A tryptophan sits on one of the target's helices, next to an arginine and ahead of a run of mixed charges, and the neighbouring helices add a hydrophobic patch around a methionine. This is the surface that a nanobody addresses on a DUF1311 domain-containing protein from Cyanobacteriota. Every structure here is predicted, and every binding outcome is inferred from those models rather than measured.

Target sequence: MKALLLMLLLPVMPAKAEQPDIKCPGNNTVEMRWCASKSLDESKAALEKKLSPETLKQWREATMEVCSAAYRPYLQGTIYPQLVVGCDDRLNRVLLKELKGLAE

Starting nanobody: EVQLVESGGGLVQPGGSLRLSCAASGFTIRWYYMSWVRQAPGKGLEWIGRIDYYGFALYNPSLESLVTISRDNSKNTLYLQMNSLRAEDTATYYCARSSKASTFGNVDGLDYWGQGTTVTVSS

Predicted structure:
Amino acid sequence: MKALLLMLLLPVMPAKAEQPDIKCPGNNTVEMRWCASKSLDESKAALEKKLSPETLKQWREATMEVCSAAYRPYLQGTIYPQLVVGCDDRLNRVLLKELKGLAE
Amino acid sequence: EVQLVESGGGLVQPGGSLRLSCAASGFTIRWYYMSWVRQAPGKGLEWIGRIDYYGFALYNPSLESLVTISRDNSKNTLYLQMNSLRAEDTATYYCARSSKASTFGNVDGLDYWGQGTTVTVSS
């Protein structure tokens, strides 16, 4: 049965990739980008526990627009990626402080 | 219905280049971390990298010099550019969507996967 074979298409096992040996907050632009992204992943994960997917999407839309605007003068610089990612992360952490009283 | 469809695979000579596409439907890729993962024949999955909401990619360090991830939000499409291909890059290449924050360099939390597109590097 072709349909039954398609229903047995399971997700593959999670893959692990070699992670860089970077000490945060980093000593150069490459390391700072990695560290900023890791910090954002952490604050995003924390928000996902407190907010609905719809509310989180609206928050991400707003913070992305604000952070891009705030750091537009640095758009052509090598530091720009970690600046906008850092902005997003800091705003997430402010929101997390306001959400302390919410159940997980 | 969420779907991811990879395309652009095929036979390529060593030293060649190839651009893979991942067409997404049922959701807007702009708002998700999107990843590329590959599996060589008889091997486990290898995470290639991901692209964030700002369009910045982070890569597996072992592949960083060979690959570039990009997207076109207006076409709801994710791309993987591969250069200087070698026989060991022969694999099935998958795109996937993150539904949760993931550990850096890890594929945990990838909830939807494409069917994959096969790249064969041989002379």
């Amino acid at each position: 049965m072709k349909a039954l074979l398609l229903m047995l298409l399971l997700p593959v096992m999670p893959a692990k990739a070699e992670q860089p040996d970077i000490k945060c907050p980093g000593n150069n632009t490459v390391e700072m980008r990695w560290c900023a992204s890791k910090s954002l992943d952490e604050s995003k994960a924390a928000l996902e526990k407190k907010l609905s997917p719809e509310t989180l999407k609206q928050w991400r839309e707003a913070t992305m627009e604000v952070c891009s605007a705030a750091y537009r003068p640095y758009l052509q610089g090598t530091i720009y990626p970690q600046l906008v990612v850092g902005c997003d992360d800091r705003l997430n952490r402010v929101l997390l402080k306001e959400l302390k009283g919410l159940a997980e | 219905e969420v779907q991811l469809v990879e395309s652009g695979g095929g036979l390529v000579q060593p030293g060649g280049s190839l651009r893979l596409s991942c067409a997404a439907s049922g959701f807007t890729i702009r708002w998700y971390y999107m990843s590329w993962v590959r599996q060589a024949p008889g091997k486990g999955l290898e995470w290639i990298g991901r692209i964030d909401y700002y369009g910045f990619a982070l890569y597996n360090p072992s592949l960083e010099s060979l690959v570039t991830i990009s997207r076109d939000n207006s076409k709801n499409t994710l791309y993987l550019q591969m250069n200087s291909l070698r026989a060991e890059d022969t694999a099935t290449y998958y795109c996937a969507r993150s539904s949760k924050a993931s550990t850096f360099g890890n594929v945990d939390g990838l909830d939807y996967w494409g069917q994959g597109t096969t790249v064969t590097v041989s002379s």

Numbering is sequential along each chain, not by an antibody scheme. At the start, the binder's F104 in CDR3 and framework P61 rest against that tryptophan, target W34. From CDR2, R50 pairs with target D41, while Y54 lies against target M64 and V84 and hydrogen-bonds to D88. All changes are in the binder, and each variant is built on the running best and compared with it.

The first variant combines W to D at position 31 with N to W at position 106, and predicted affinity is higher. In CDR1, W31 lay against target E61 and M64, with a backbone hydrogen bond to R60. The aspartate instead forms salt bridges with target K57 and R60, despite the nearby negative charge of E61. W106 in CDR3 only grazes target Q19, so the bridges are a plausible explanation, though neither change is isolated. Both are carried forward.

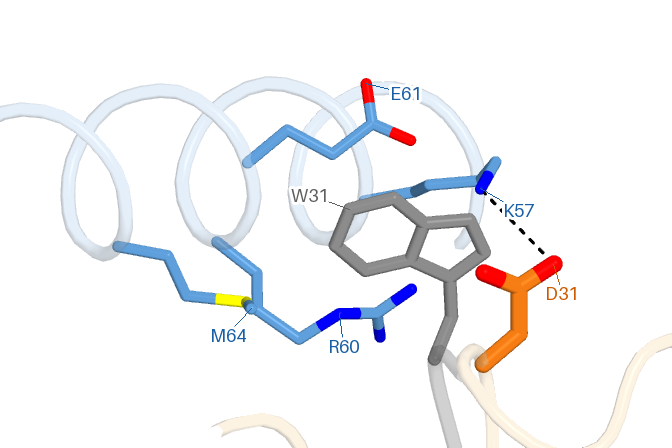
W to D at position 31, with the old side chain gray, the new one orange, and target K57, R60, E61 and M64 blue. Dashes in these pictures mark polar contacts in a single prediction; the discussion ignores those that don't recur across predictions.

R to N at position 50 with G to L at position 105 comes out far behind in the prediction. Binder R50 had its salt bridge to target D41, and G105 just brushed target Q19. The variant cannot be placed reliably, so there are no new contacts to read. The lost charge is a likely culprit, but the leucine may contribute.

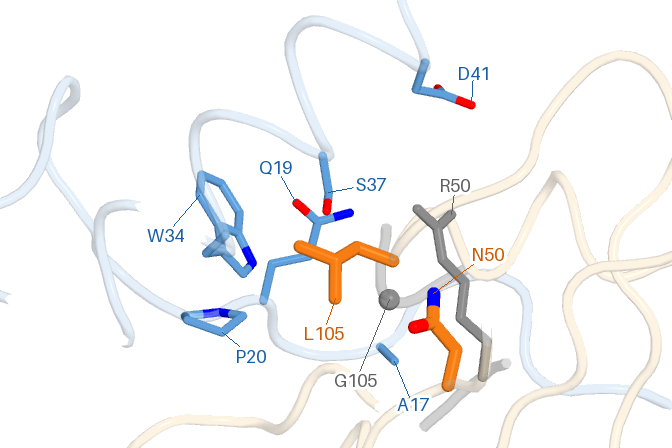
R to N at position 50 and G to L at position 105, near target Q19, W34, S37 and D41.

With Y to Q at position 33 and F to Y at position 56, predicted binding is reduced. Position 33 trades packing and a hydrogen bond with target K44 for a hydrogen bond to D41. Position 56 keeps target Y80 and P81 but loses V84 and V85, perhaps because a hydroxyl suits that greasy surface poorly. New framework contacts do not appear to compensate.

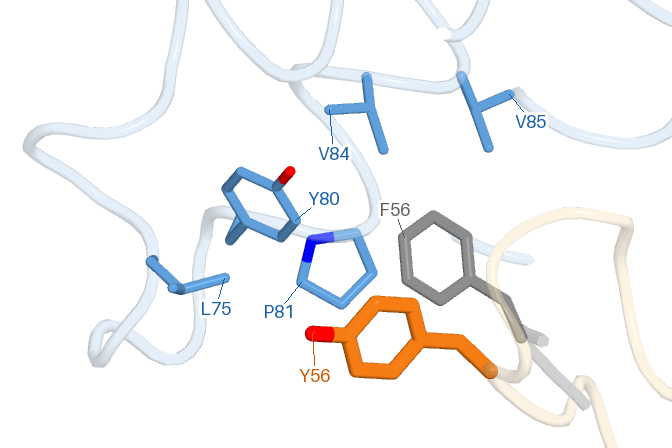
F to Y at position 56, beside target Y80, P81, V84 and V85.

V to T at position 107 leaves predicted binding essentially unchanged. The valine skims target A15, and the similarly shaped threonine skims A15, K16 and A17. Such light contact with a loop probably gives little reason to prefer a methyl or a hydroxyl. Valine stays.

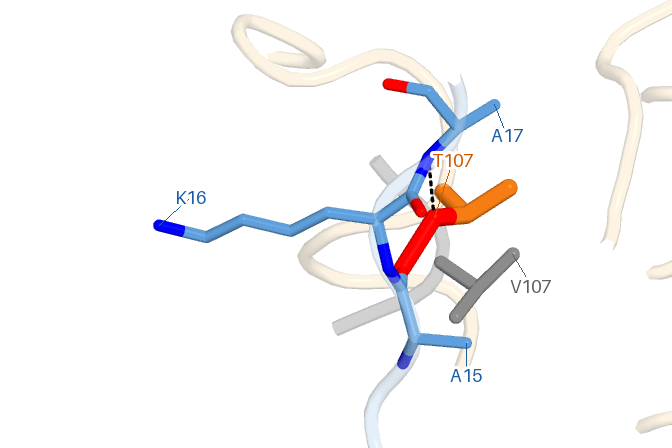
V to T at position 107, alongside target A15, K16 and A17.

Y to R at position 53, together with S to T at position 102, is inferior by the score. Binder Y53 rested on target K44, R60 and M64, whose long aliphatic stems suit an aromatic ring. The arginine loses K44 and brings its positive charge close to R60, which is probably repulsive. Position 102 hardly reaches the target in either form.

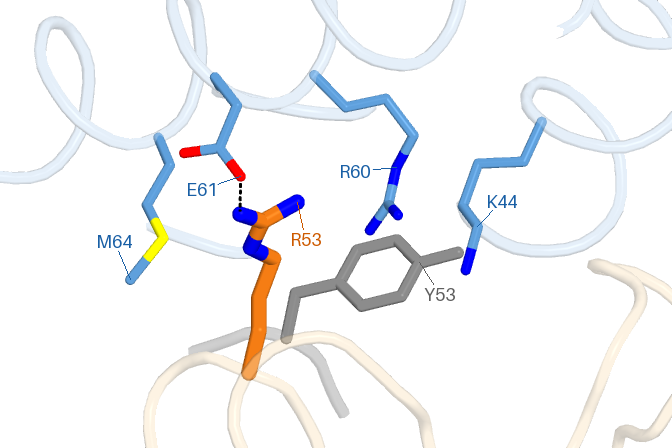
Y to R at position 53, among target K44, R60, E61 and M64.

Predicted affinity is lower with F to H at position 56 and Y to F at position 112. The smaller, more polar histidine holds target Y80 and P81 but lets go of V84 and V85, as tyrosine did. Position 112 has no consistent contact before or after, so suspicion falls on the histidine, without proof.

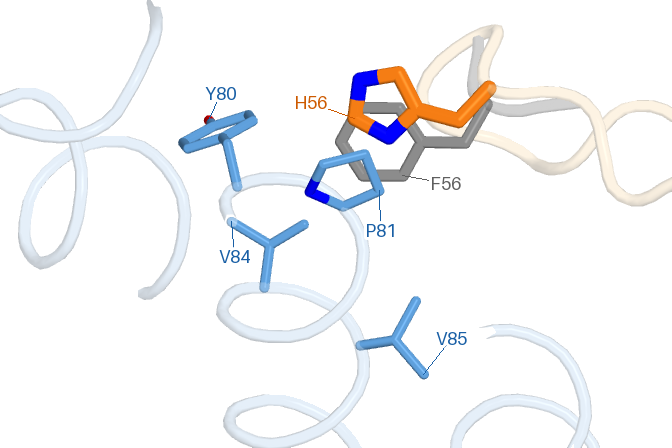
F to H at position 56, facing target Y80, P81, V84 and V85.

G to Y at position 105 comes out about level in the prediction. Where glycine only brushed target Q19, tyrosine lies against W34, yet the added contact brings no clear gain, and glycine is retained. Since bulk is tolerated here, the earlier setback with leucine more probably came from losing binder R50.

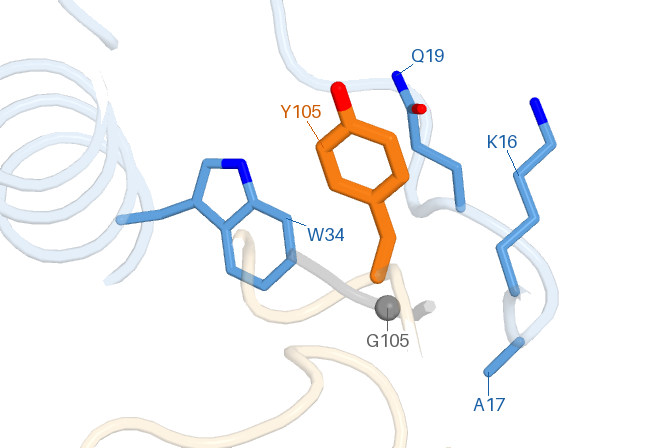
G to Y at position 105, with target K16, A17, Q19 and W34.

Y to V at position 54, on its own, makes predicted affinity much lower. The tyrosine spanned target M64, V84 and D88 and hydrogen-bonded to that aspartate. With valine, the model finds no dependable binding arrangement. A short, branched side chain presumably can neither cover the patch nor reach the carboxylate.

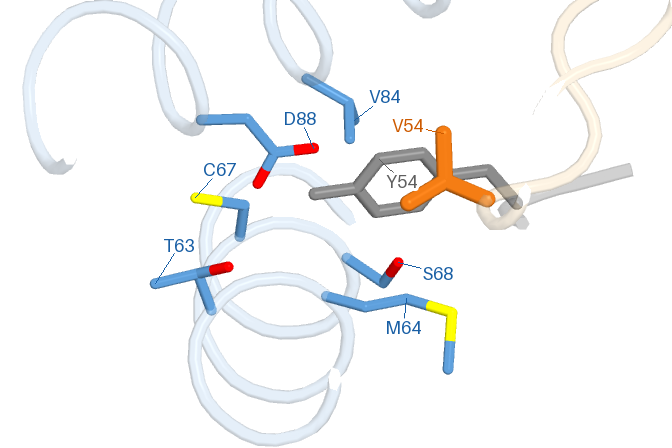
Y to V at position 54, opposite target M64, C67, V84 and D88.

D to E at position 52 comes out ahead in the prediction. The aspartate did little more than graze target V85. One extra methylene apparently lets the same charge reach the tryptophan's helix, where it makes a salt bridge with target R33 and a hydrogen bond to S37. That seems to outweigh binder Y33 losing its hydrogen bond to target K44, and binder F56 slipping off target V84 and V85. E52 joins the running best.

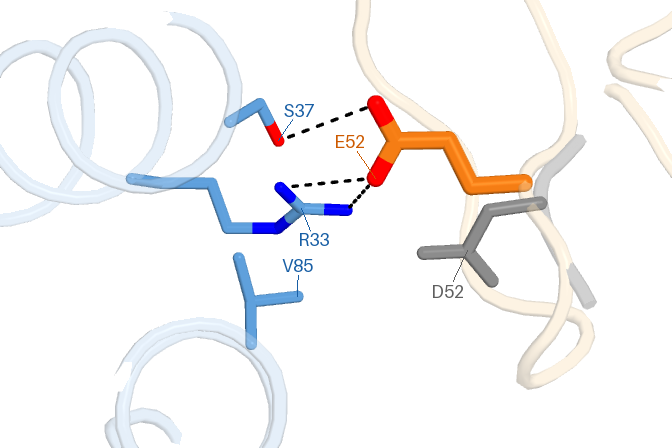
D to E at position 52, near target R33, S37 and V85.

Pairing Y to F at position 54 with W to Q at position 106 reduces predicted binding. Phenylalanine keeps the tyrosine's packing and adds target C67 and V85, but has no hydroxyl to offer D88. Binder W106 has by now settled against target Q19, P20 and W34, whereas glutamine scarcely reaches Q19. Either loss could be responsible.

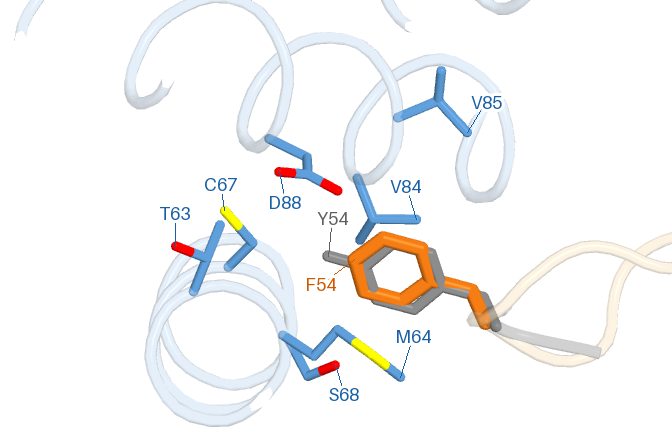
Y to F at position 54, against target M64, C67, V84, V85 and D88.

R to L at position 50 plus A to T at position 57 is far inferior by the score. Leucine cannot replace the salt bridge to target D41 and finds no lasting contact, while position 57 loses a backbone hydrogen bond to target R33. The nanobody shifts, and its E52 no longer bonds to target S37. This again suggests that R50 helps hold the binder in register, though again it is not changed alone.

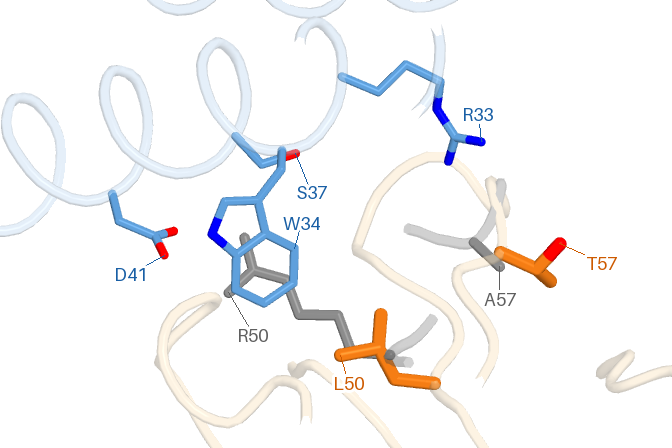
R to L at position 50 and A to T at position 57, by target R33, W34, S37 and D41.

With F to V at position 104 and W to S at position 106, predicted binding is improved. Binder F104 leaned on target W34, K38 and D41; valine keeps the first two and makes a backbone hydrogen bond to D41. Serine retains only target Q19 of the tryptophan's partners, and binder K100 gains contact with target E48. Smaller side chains may let CDR3 seat more comfortably, but the credit cannot be divided. Both changes enter the running best.

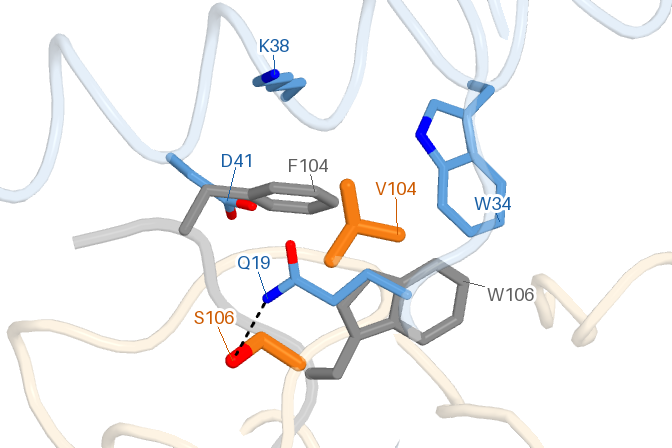
F to V at position 104 and W to S at position 106, with the old binder overlaid on the new pose near target Q19, W34, K38 and D41.

Y to M at position 54 comes out behind in the prediction. Methionine still meets target M64 but gives up V84 and D88, hydrogen bond included, while a few contacts appear elsewhere. A flexible hydrophobic chain seems only a partial substitute for a ring with a polar tip.

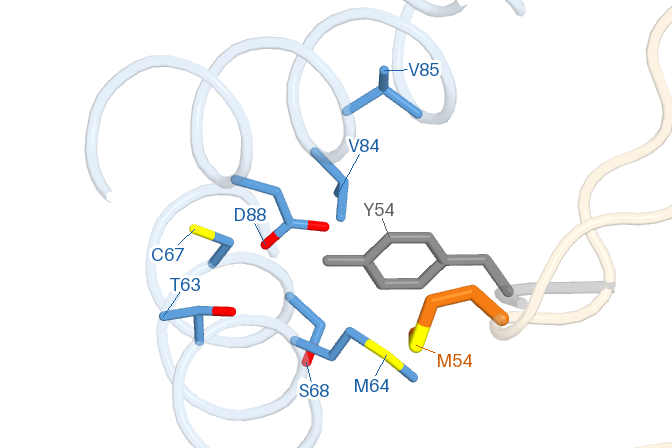
Y to M at position 54, with target M64, C67, V84 and D88.

Predicted affinity is far lower for Y to F at position 54 combined with L to D at position 58. The first change removes the hydroxyl that bonded to target D88, and the second puts a charge where leucine lay against target R33 and W34. No trustworthy pose emerges, so the contacts cannot apportion the damage.

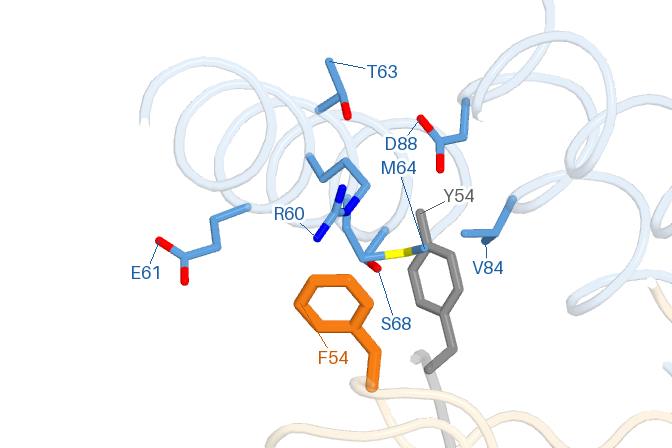
Y to F at position 54, shown with target R60, M64, V84 and D88.

V to Y at position 104 is inferior by the score. Tyrosine keeps target W34 but loses K38 and the backbone hydrogen bond to D41, and the binder's framework W47 also comes off W34. This single change supports the idea that a compact side chain fits here better than a large ring.

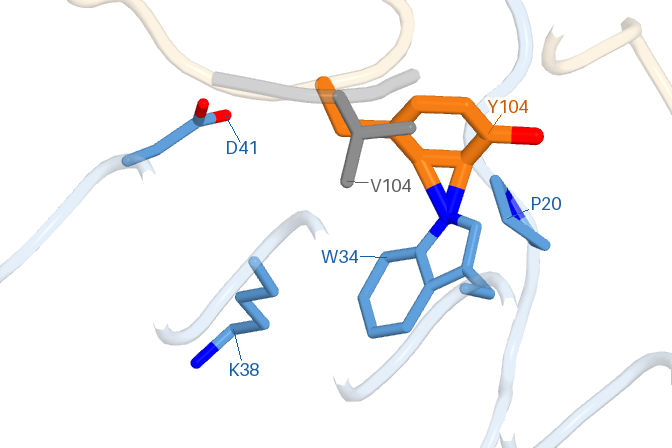
V to Y at position 104, beside target P20, W34, K38 and D41.

A to Q at position 57 with L to D at position 58 sharply reduces predicted binding. Glutamine loses alanine's faint contact with target R33, and aspartate exchanges leucine's packing on R33 and W34 for a salt bridge to R33. The binder moves, gaining some CDR3 contacts, but its D31, W47 and R50 part from target R60, W34 and D41 respectively. The new ion pair seems a poor trade for the arrangement it disturbs.

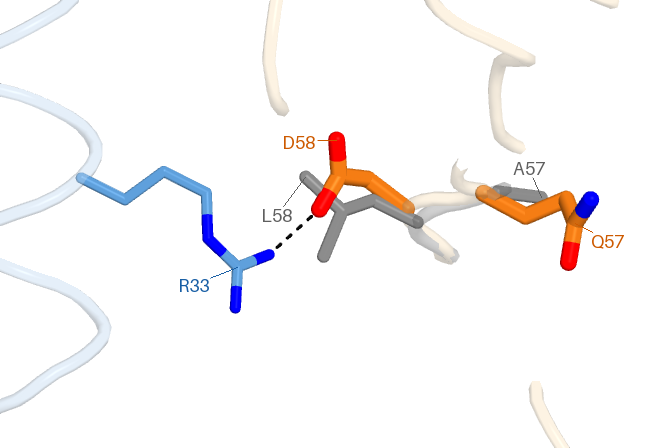
A to Q at position 57 and L to D at position 58, with the old binder overlaid on the new pose beside target R33.

Predicted affinity is about the same after L to I at position 58 and K to L at position 100. Isoleucine covers target R33 and W34 as leucine did. At position 100, leucine keeps target E48 and adds K44, without evident benefit. Neither change is adopted.

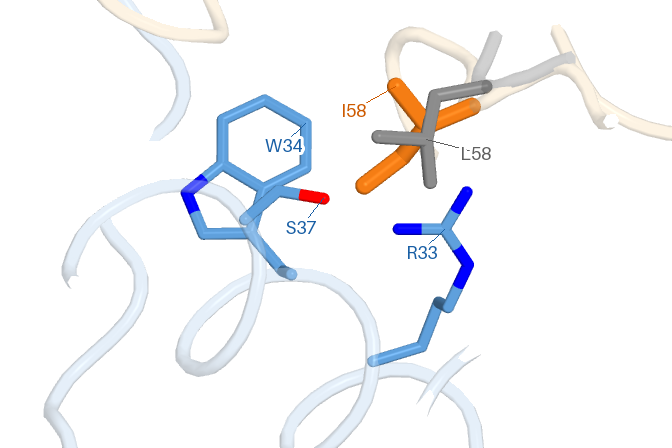
L to I at position 58, against target R33, W34 and S37.

E to D at position 52 with L to I at position 58 comes out behind in the prediction. Isoleucine again preserves the packing, but the shortened acid loses target R33 and S37 and returns to grazing V85. This mirrors the earlier gain from glutamate, so reach is the likely explanation.

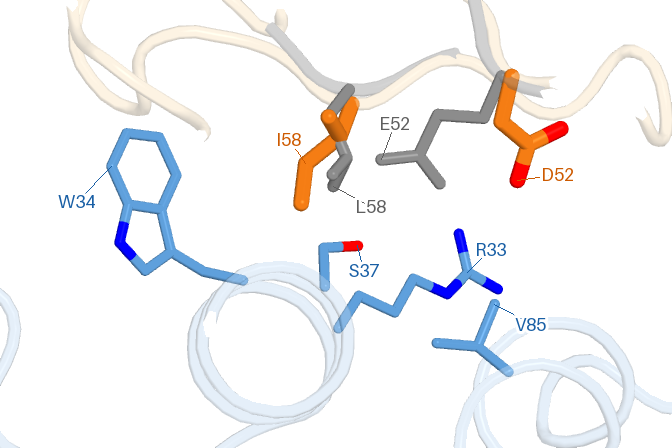
E to D at position 52 and L to I at position 58, near target R33, W34, S37 and V85.

The overall best carries W to D at position 31, D to E at position 52, F to V at position 104 and, by way of tryptophan, N to S at position 106. Its predicted affinity is far higher than that of the starting nanobody, and its interface is modelled with confidence.

Final nanobody: EVQLVESGGGLVQPGGSLRLSCAASGFTIRDYYMSWVRQAPGKGLEWIGRIEYYGFALYNPSLESLVTISRDNSKNTLYLQMNSLRAEDTATYYCARSSKASTVGSVDGLDYWGQGTTVTVSS

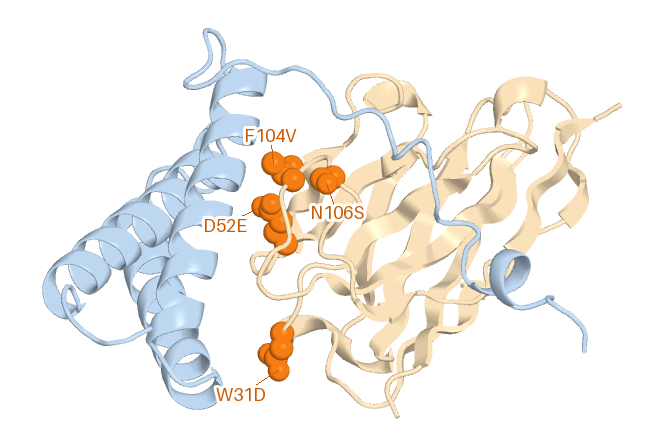
The whole final complex, with the target pale blue, the binder pale orange and the side chains that differ from the start as orange spheres.

The predictions favor a binder that meets this target's charges at the proper reach, chiefly through CDR2: arginine at position 50 for target D41, and glutamate rather than aspartate at 52 for target R33 and S37. Aspartate at 31, although never tested alone, complements target K57 and R60. They also favor aromatic rings across the hydrophobic patch, most clearly tyrosine at 54, which covers target M64 and V84 while bonding to D88, supported by tyrosine at 53 and phenylalanine at 56. Around target W34, the preference is for moderate aliphatic side chains, leucine or isoleucine at 58 and valine at 104, alongside framework W47. Positions 100, 105 and 107 tolerate the substitutions tried. The things to avoid, by these predictions, are removing the charge at 50, replacing the tyrosine at 54, putting an acid at 58 or a tyrosine at 104, and bringing a positive charge next to target R60.